Improving a minibinder against a Sphingobacterium helix-turn-helix regulator

The target, a helix-turn-helix transcriptional regulator from Sphingobacterium (possibly one domain of it): MEKITKFSLYSINKIKYRRCVCGKSAYQLALDIKKSKNYISSAENPNSPNRINIADYPLIADELGCEIDDITPPDDWQVSDSHDKVDKVVVSLSDPAFVLEVLEGIKASPKAEVLEDLDKLYKHLSTKDANEKAVIKKVWEEFRKN

The starting minibinder, 94 residues long: QSPIKTFARLILEDELEELLYEDDDDDEDNEEAKKLIRKALKGFHEGDEDAVAKNLVKLLKKHPKIFGKNPILAFAFLALFDDEEIAEEILEAV

The predicted pose of the binder on its target:
Amino acid sequence: MEKITKFSLYSINKIKYRRCVCGKSAYQLALDIKKSKNYISSAENPNSPNRINIADYPLIADELGCEIDDITPPDDWQVSDSHDKVDKVVVSLSDPAFVLEVLEGIKASPKAEVLEDLDKLYKHLSTKDANEKAVIKKVWEEFRKN
Amino acid sequence: QSPIKTFARLILEDELEELLYEDDDDDEDNEEAKKLIRKALKGFHEGDEDAVAKNLVKLLKKHPKIFGKNPILAFAFLALFDDEEIAEEILEAV
């Protein structure tokens, strides 16, 4: 696992959250801002030292329909907090907690009309079951009823 | 595309990309799996749904442990394709 500044890690995780809420893959976001296909995914890879250049933040915010303040650390961070290096722990859709956070963001969107099917997904992911097969089967059966 | 399928596509694409992050290359089965993952990702990038389905089915049949270790990935595969035969294969694998 690489180490990066707290500033970069905060922004990478906010950008990932925001692109997931928008339904954009790392590949699509990279192309939308006219960068190489791996630009976003490299920055999100915990084993890569790559970061997102701050010069690209206005383009990213515009593409994701948010403000630069939504993807940058709060104004009250100290300089040392911004420069301190930490483990590059990037949020992942393999983590049910992050998936639920993304679903909450989608539900809070002005485009809430879409959410009935997503609400069913949210409900199934919020149930923790020690038997992984039972969880997957239950979720599958619910989607098939619709 | 329905909202469920849109989100399932995002989950699949992201999780497949993350499987390529690992540097450890000490298993030929792992390299075969990565080749299938790259082909599926290329299908996503080109909008070739048949290539996505073909390579994910091969991945499931040859490397089922990937889906057993990541139930969100299995869920996304089920949600995107909505196919009874695929569903039975996924449930057997996990």
């Amino acid at each position: 696992m690489e180490k990066i500044t707290k500033f970069s890690l905060y922004s990478i995780n906010k950008i990932k959250y925001r692109r997931c809420v928008c339904g954009k893959s790392a590949y699509q976001l990279a192309l939308d801002i006219k960068k190489s296909k791996n630009y976003i995914s490299s920055a999100e890879n915990p084993n890569s030292p790559n970061r997102i250049n701050i010069a690209d933040y206005p383009l990213i915010a515009d593409e994701l329909g948010c403000e630069i303040d939504d993807i940058t650390p709060p104004d009250d961070w100290q300089v040392s907090d911004s420069h301190d290096k930490v483990d590059k722990v990037v949020v992942s859709l393999s983590d049910p907690a992050f998936v639920l956070e993304v679903l909450e963001g989608i539900k809070a969107s002005p485009k809430a009309e879409v959410l009935e099917d997503l609400d069913k997904l949210y409900k199934h992911l919020s149930t923790k079951d020690a038997n992984e097969k039972a969880v997957i089967k239950k979720v599958w059966e619910e989607f098939r009823k619709n | 595309q329905s909202p469920i399928k849109t989100f399932a596509r995002l989950i699949l694409e992201d999780e497949l990309e993350e499987l390529l992050y690992e540097d450890d290359d000490d298993d030929e089965d792992n390299e075969e799996a990565k080749k299938l993952i790259r082909k599926a990702l290329k299908g996503f990038h080109e909008g070739d749904e048949d290539a996505v389905a073909k390579n994910l089915v091969k991945l499931l049949k040859k490397h089922p442990k990937i889906f057993g270790k990541n139930p969100i990935l299995a869920f996304a595969f089920l949600a995107l394709f909505d196919d009874e035969e695929i569903a039975e294969e996924i449930l057997e694998a996990v």

The site has a hydrophobic part, including target Leu93, Val99, Val102, Leu103, Ile106 and Leu121, and a more polar part, including Lys16, Arg19, Ser25, Ser41 and Asn45. Binder helix 1 spans both, while helices 5 and 6 meet the target helix bearing Ile136, Trp140 and Phe143. Every structure and every effect on binding described here is computed, not measured.

Trial 1. Glu18Asp + Leu91Ser ranks worse than the starting design. Binder Glu18 forms a salt bridge with target Lys16 and a hydrogen bond with Ser92. Aspartate keeps the charge but is one carbon shorter, and only grazes them. In helix 6, serine likewise gives up leucine's packing against target Lys137. Lost reach at either position could explain the decline, and neither mutation is kept.

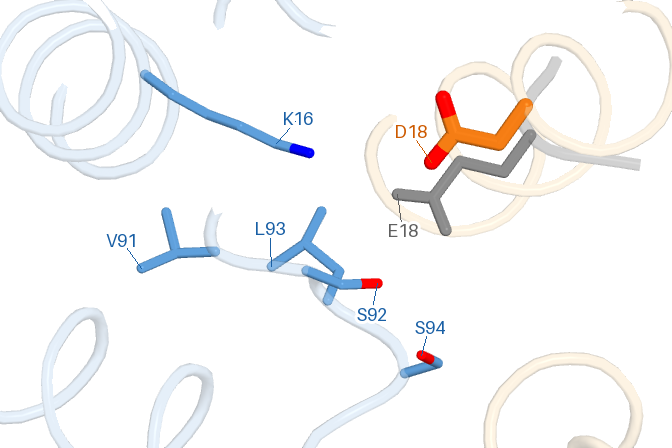
Glu18Asp near target Lys16 and Ser92, with the old side chain gray, the new one orange and target residues blue. Throughout, dashed lines are the polar contacts of just the one model drawn; only those that persist from model to model count as bonds in the text.

Trial 2. Glu13Gln + Glu18Gln ranks far worse. Glutamine is about the size of glutamate but uncharged. Binder Gln13 still rests against target Ser25 without hydrogen bonding to it, and Gln18 finds no stable partner. The loss of these polar links from helix 1 is a plausible cause, though the two mutations cannot be separated.

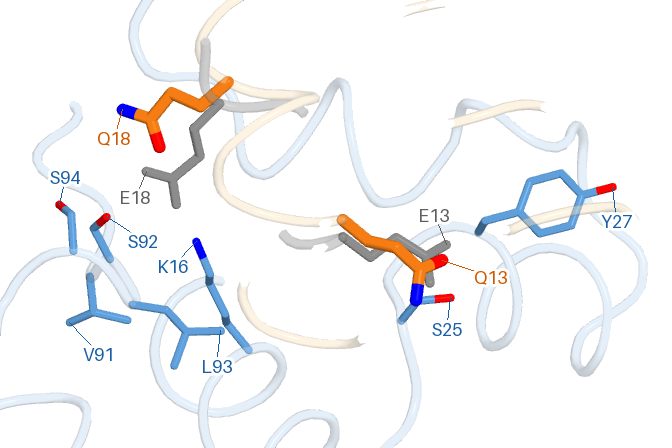
Glu18Gln and Glu13Gln, with target Lys16, Ser25 and Ser92.

Trial 3. With Phe7Tyr + Glu17Arg + Glu84Tyr + Ala87Arg, the design ranks worse. Binder Phe7 sits in a pocket of target Val99, Val102, Leu103, Ile106, Leu118 and Leu121. Tyrosine leaves most of it, its hydroxyl apparently better satisfied by the backbone of target Val21, and the binder settles differently. Arg17 still touches target Ser41. Tyr84 loses the salt bridge to target Arg144, while Arg87 trades contact with Trp140 for a salt bridge to Glu132, which seems not to repay the losses.

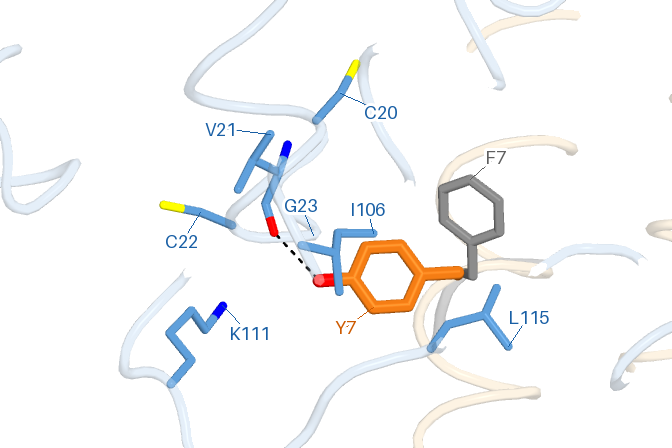
Phe7Tyr among target Val21, Gly23 and Ile106.

Trial 4. Ile4Leu + Phe81Ile ranks better and becomes the best design so far. Binder Ile4 touches target Asp117, Leu118 and Phe143, whereas Leu4 keeps only Phe143. In a binder loop, Ile81 brushes target Trp140, where phenylalanine had no lasting contact. The contacts do not explain the gain. Leucine generally suits a helix better than isoleucine, but that is only a possible reason. Both mutations are carried forward.

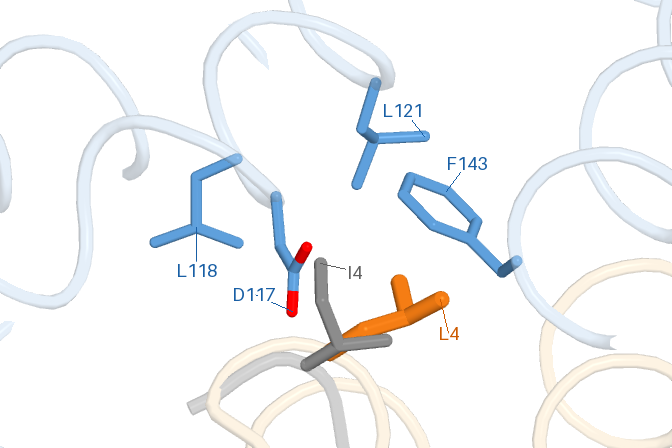
Ile4Leu beside target Asp117, Leu118 and Phe143.

Trial 5. Asp14Gln + Glu92Leu ranks worse than this new best. Binder Asp14 forms a salt bridge with target Arg19, despite lying near the like-charged Glu44. Glutamine removes that repulsion and hydrogen bonds to Arg19 and the Ala26 backbone, but gives up the charge pairing. Binder position 92 hardly meets the target with either residue, so the salt bridge may be worth more than its replacements.

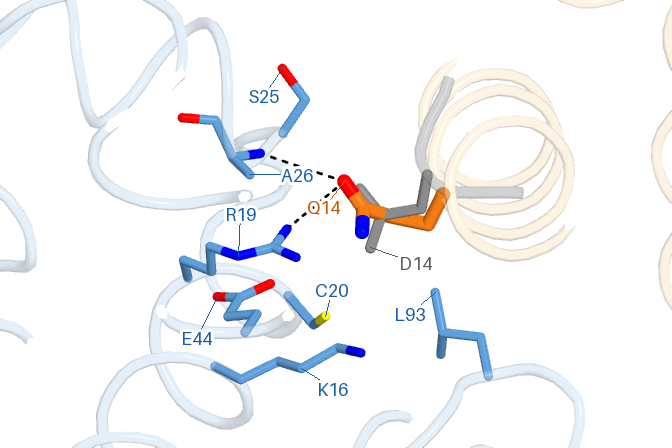
Asp14Gln, with target Arg19, Ala26 and Glu44.

Trial 6. Leu4Ile + Glu13Leu + Pro71Leu + Phe75Glu ranks far worse. Binder Phe75, in helix 5, lies against target Leu121, Ile136 and Val139. Glutamate gains a hydrogen bond to His124 but leaves Leu121 and Val139, and a charge is probably costly on so nonpolar a surface. Leu13 cannot hydrogen bond to target Ser25, Leu71 loses proline's contact with Asn131, and Ile4 undoes an accepted mutation. Any of these may contribute.

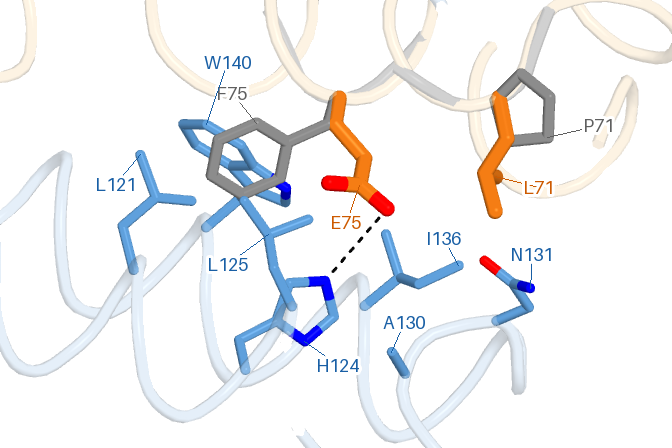
Phe75Glu and Pro71Leu, with target Leu121, His124, Asn131 and Ile136.

Trial 7. The combination Ile11Leu + Glu13Lys + His45Lys + Glu84Leu ranks far worse. The binder cannot be placed reliably, so its new contacts are unknown. Beforehand, binder Ile11 lightly touches target Leu93, Glu13 bonds to Ser25, His45 rests on Tyr27, and Glu84 pairs with Arg144. Removing two acids and adding two lysines may be unfavorable near the target's basic residues.

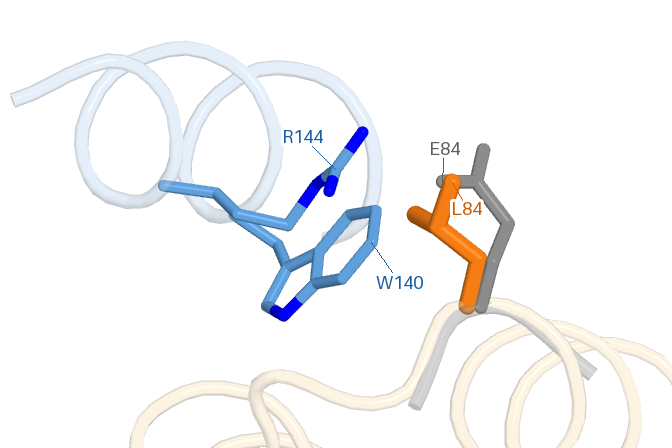
Glu84Leu, laid onto the earlier design's pose, beside target Trp140 and Arg144.

Trial 8. Ile72Val + Phe75Leu ranks about the same, so the best design so far stands. Binder Val72 keeps isoleucine's contacts with target Ser94 and Pro96. Leu75 still meets target Leu121 and Val139, exchanging Ile136 for Phe143. Taken with trial 6, this suggests that position 75 needs a hydrophobic side chain, but not necessarily a ring.

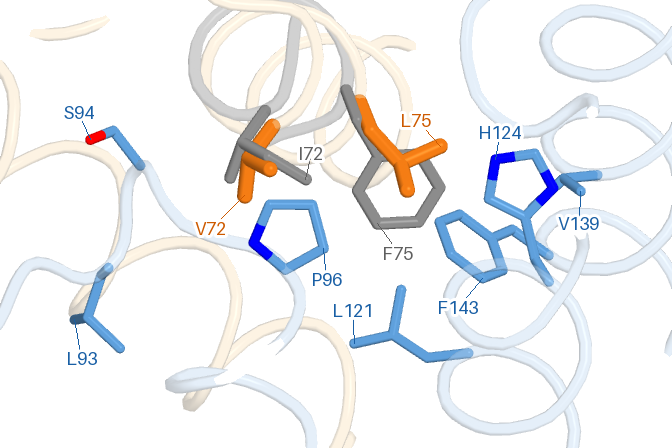
Phe75Leu and Ile72Val, with target Ser94, Pro96, Leu121, Val139 and Phe143.

Trial 9. Leu4Lys + Glu92Gln leaves the ranking essentially unchanged and is not adopted. Binder Lys4 keeps leucine's contact with target Phe143 and adds a hydrogen bond to its backbone. Lysine's hydrocarbon stem can plausibly stand in for leucine while its charged tip finds a polar partner. Gln92, like the glutamate before it, only skims target Lys133.

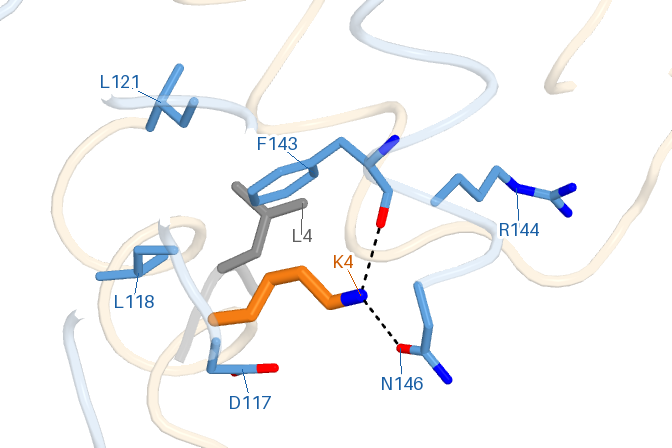
Leu4Lys near target Phe143 and Arg144.

Trial 10. Phe7Leu + Glu18Gln + Tyr21Trp + Ile72Met also ranks about level and is not kept. Binder Leu7 retains only Leu103 of the target pocket. Gln18 loses target Lys16 and Ser92 but, unlike in trial 2, finds hydrogen bonds to Asn45 and the Ser41 backbone. Trp21 spreads over target Asn38, Ser42 and Asn45, dropping a backbone bond to Asn47, and Met72 extends to Val99. Gains may be offsetting losses. At least in this combination, Phe7 and Glu18 can be replaced.

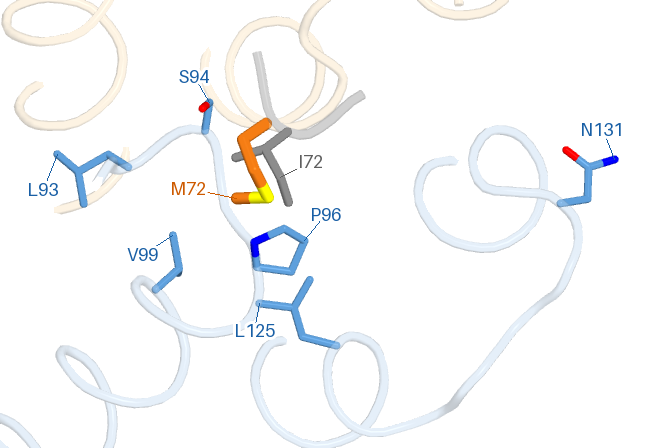
Ile72Met, with target Ser94, Pro96 and Val99.

Trial 11. Phe7Val + Glu17Met + Pro71Leu + Leu91Tyr ranks far worse. Binder Val7 reaches only target Leu103, Met17 loosens from Ser41, and the binder moves, with Leu10 and Glu15 no longer packed against Leu93. Leu71 finds target Leu125 and Lys128, and Tyr91 adds Trp140, evidently without compensating. An underfilled pocket may contribute, but Leu7 kept just as little contact in trial 10, so that cannot be the whole explanation.

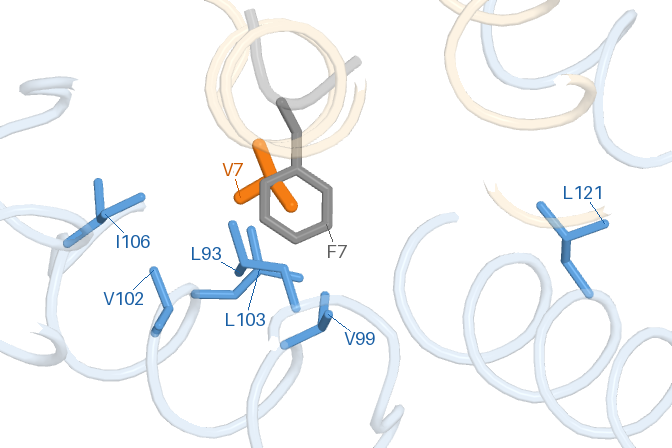
Phe7Val among target Val99, Val102, Leu103, Ile106 and Leu121.

Trial 12. For Leu10Val + Glu15His + His45Trp + Ala87Ile, the ranking is about the same, and none is retained. Binder Val10 keeps target Gly23 and adds Lys24, but loses Cys20, Ser25 and Leu93. His15 reduces glutamate's network with target Ser92, Leu93 and Ser94 to a hydrogen bond with Ser94. Trp45 adds target Lys37 to its Tyr27 contact, and Ile87 stays on Trp140. These positions may be tolerant, or the larger side chains may make up for losses on helix 1.

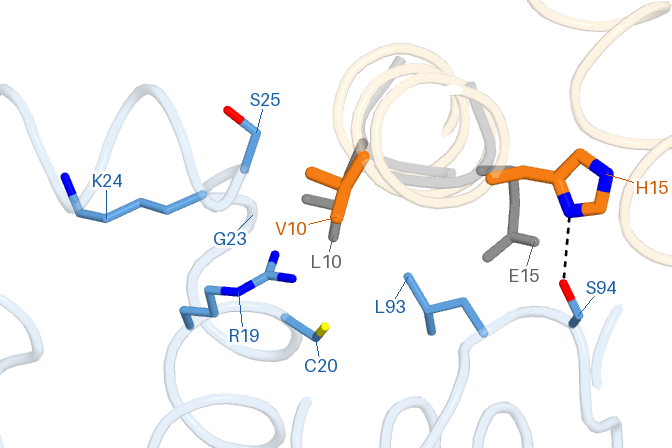
Leu10Val and Glu15His, with target Cys20, Gly23, Lys24, Leu93 and Ser94.

Trial 13. Tyr21Asp + His45Lys ranks far worse. Locally, little seems lost: binder Asp21 keeps tyrosine's contacts with target Asn45 and Asn47 and adds a hydrogen bond to Asn45, while Lys45 still touches Tyr27. Along helix 1, however, Glu13 loses its bond to target Ser25, Glu15 its packing with Leu93, and Glu17 its contact with Ser41. A ring at either mutated position may help seat the binder, and an acid at 21 may be unwelcome near target Glu44.

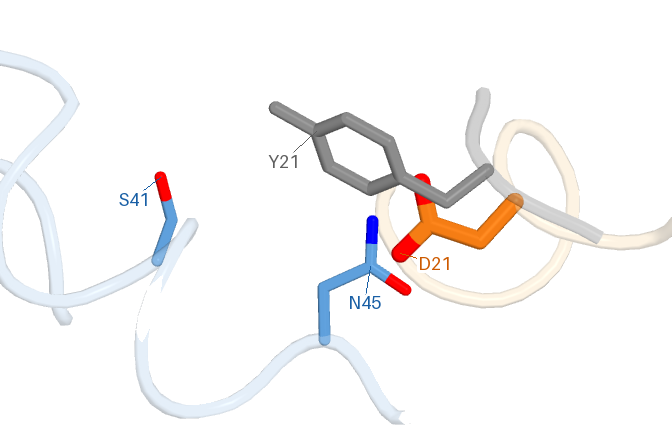
Tyr21Asp beside target Ser41 and Asn45.

Trial 14. Phe7Trp + Glu18Arg + Pro71Ser + Glu92Val ranks far worse. Binder Trp7 keeps target Val102 and Ile106 and reaches Cys20 and Leu118, but leaves Val99, Leu103 and Leu121, suggesting that the larger ring fits the pocket poorly. Arg18 puts a positive charge where glutamate paired with target Lys16, and makes only faint contacts. Ser71 loses target Asn131, and Val92 remains marginal. No single mutation can be blamed.

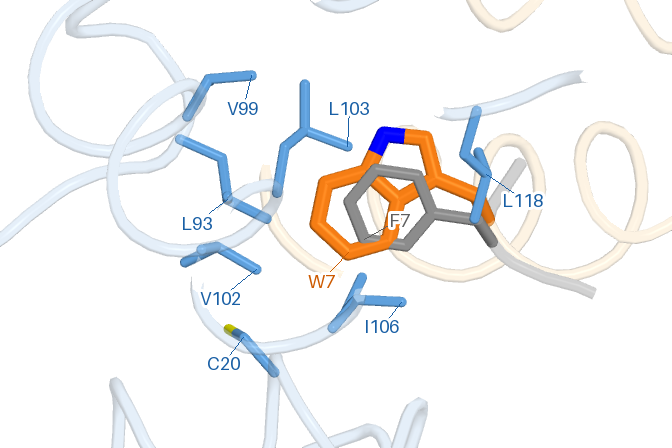
Phe7Trp, with target Cys20, Val99, Leu103, Ile106 and Leu118.

Trial 15. The pair Tyr21Glu + Glu92Pro ranks far worse. Binder Glu21 still touches target Asn45 but loses the backbone hydrogen bond to Asn47. As in trial 13, an acid replacing this ring accompanies a large drop. Pro92 makes almost no target contact, yet proline could disturb binder helix 6, so the cause remains uncertain.

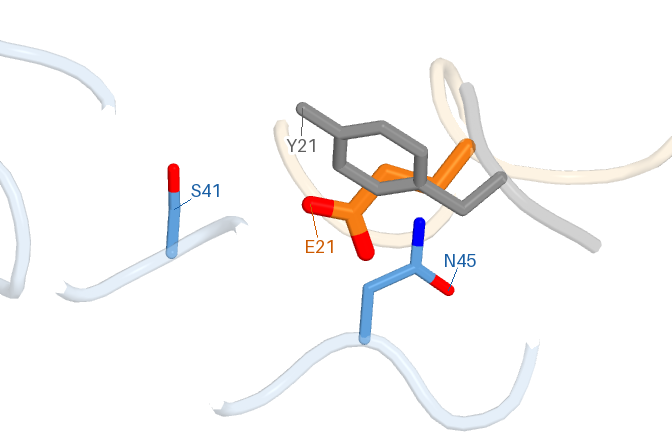
Tyr21Glu beside target Ser41 and Asn45.

Trial 16. Pro3Ala + Tyr21Trp + Ile72Met + Leu80Val ranks better, and all four are kept. Binder Trp21 covers target Ser41, Glu44, Asn45 and Pro46 while preserving the backbone bond to Asn47. Met72 leaves target Pro96 and reaches the hydrophobic Leu93 and Val99. Ala3 has only slight contacts where proline rested on target Val114, and position 80 stays off the interface. Broader packing at 21 and 72 is a likely reason, though unproven. Both mutations also appeared in trial 10, where replacing Phe7 and Glu18 may have masked a benefit.

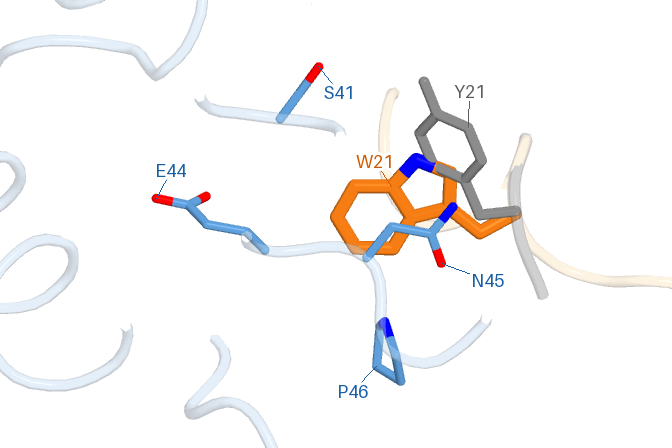
Tyr21Trp against target Ser41, Glu44, Asn45 and Pro46.

The best design overall comes from trial 16 and carries Pro3Ala + Ile4Leu + Tyr21Trp + Ile72Met + Leu80Val + Phe81Ile. It ranks better than the start, and its interface is predicted with confidence.

Its sequence: QSALKTFARLILEDELEELLWEDDDDDEDNEEAKKLIRKALKGFHEGDEDAVAKNLVKLLKKHPKIFGKNPMLAFAFLAVIDDEEIAEEILEAV

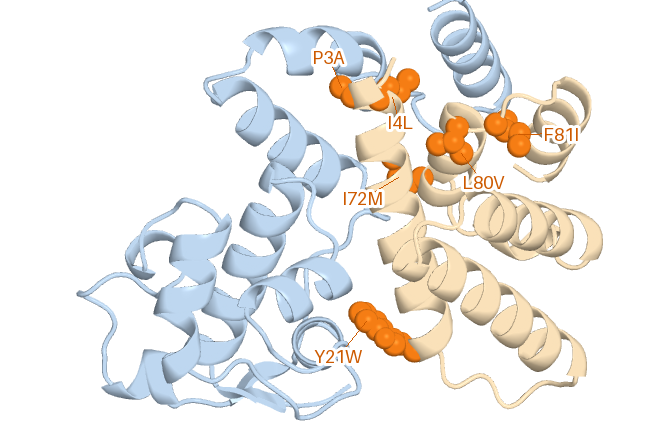
The whole final complex, target pale blue and binder pale orange, with side chains that differ from the start as orange spheres.

The predictions favor a binder that covers the target's hydrophobic surfaces with well-fitted side chains. Phenylalanine at binder position 7 fills the pocket around target Leu103 and Ile106. Position 75 suits phenylalanine or leucine against Leu121 and Val139, and methionine at 72 reaches Leu93 and Val99. Position 21 favors an aromatic ring over target Asn45, tryptophan in the best design, while position 4 accepts leucine or lysine against Phe143.

On the polar surfaces, they favor keeping the binder's acids: Glu13 for target Ser25, Asp14 for Arg19, Glu18 for Lys16 and Ser92, and Glu84 for Arg144. Binder positions 10, 15 and 87 look more flexible.

Because every trial combines mutations, the cautions are inferences. The predictions disfavor acids at binder positions 21 and 75, tyrosine, valine or tryptophan at 7, lysine at 45, aspartate or arginine at 18, and the replacements tried for Glu13 and Pro71.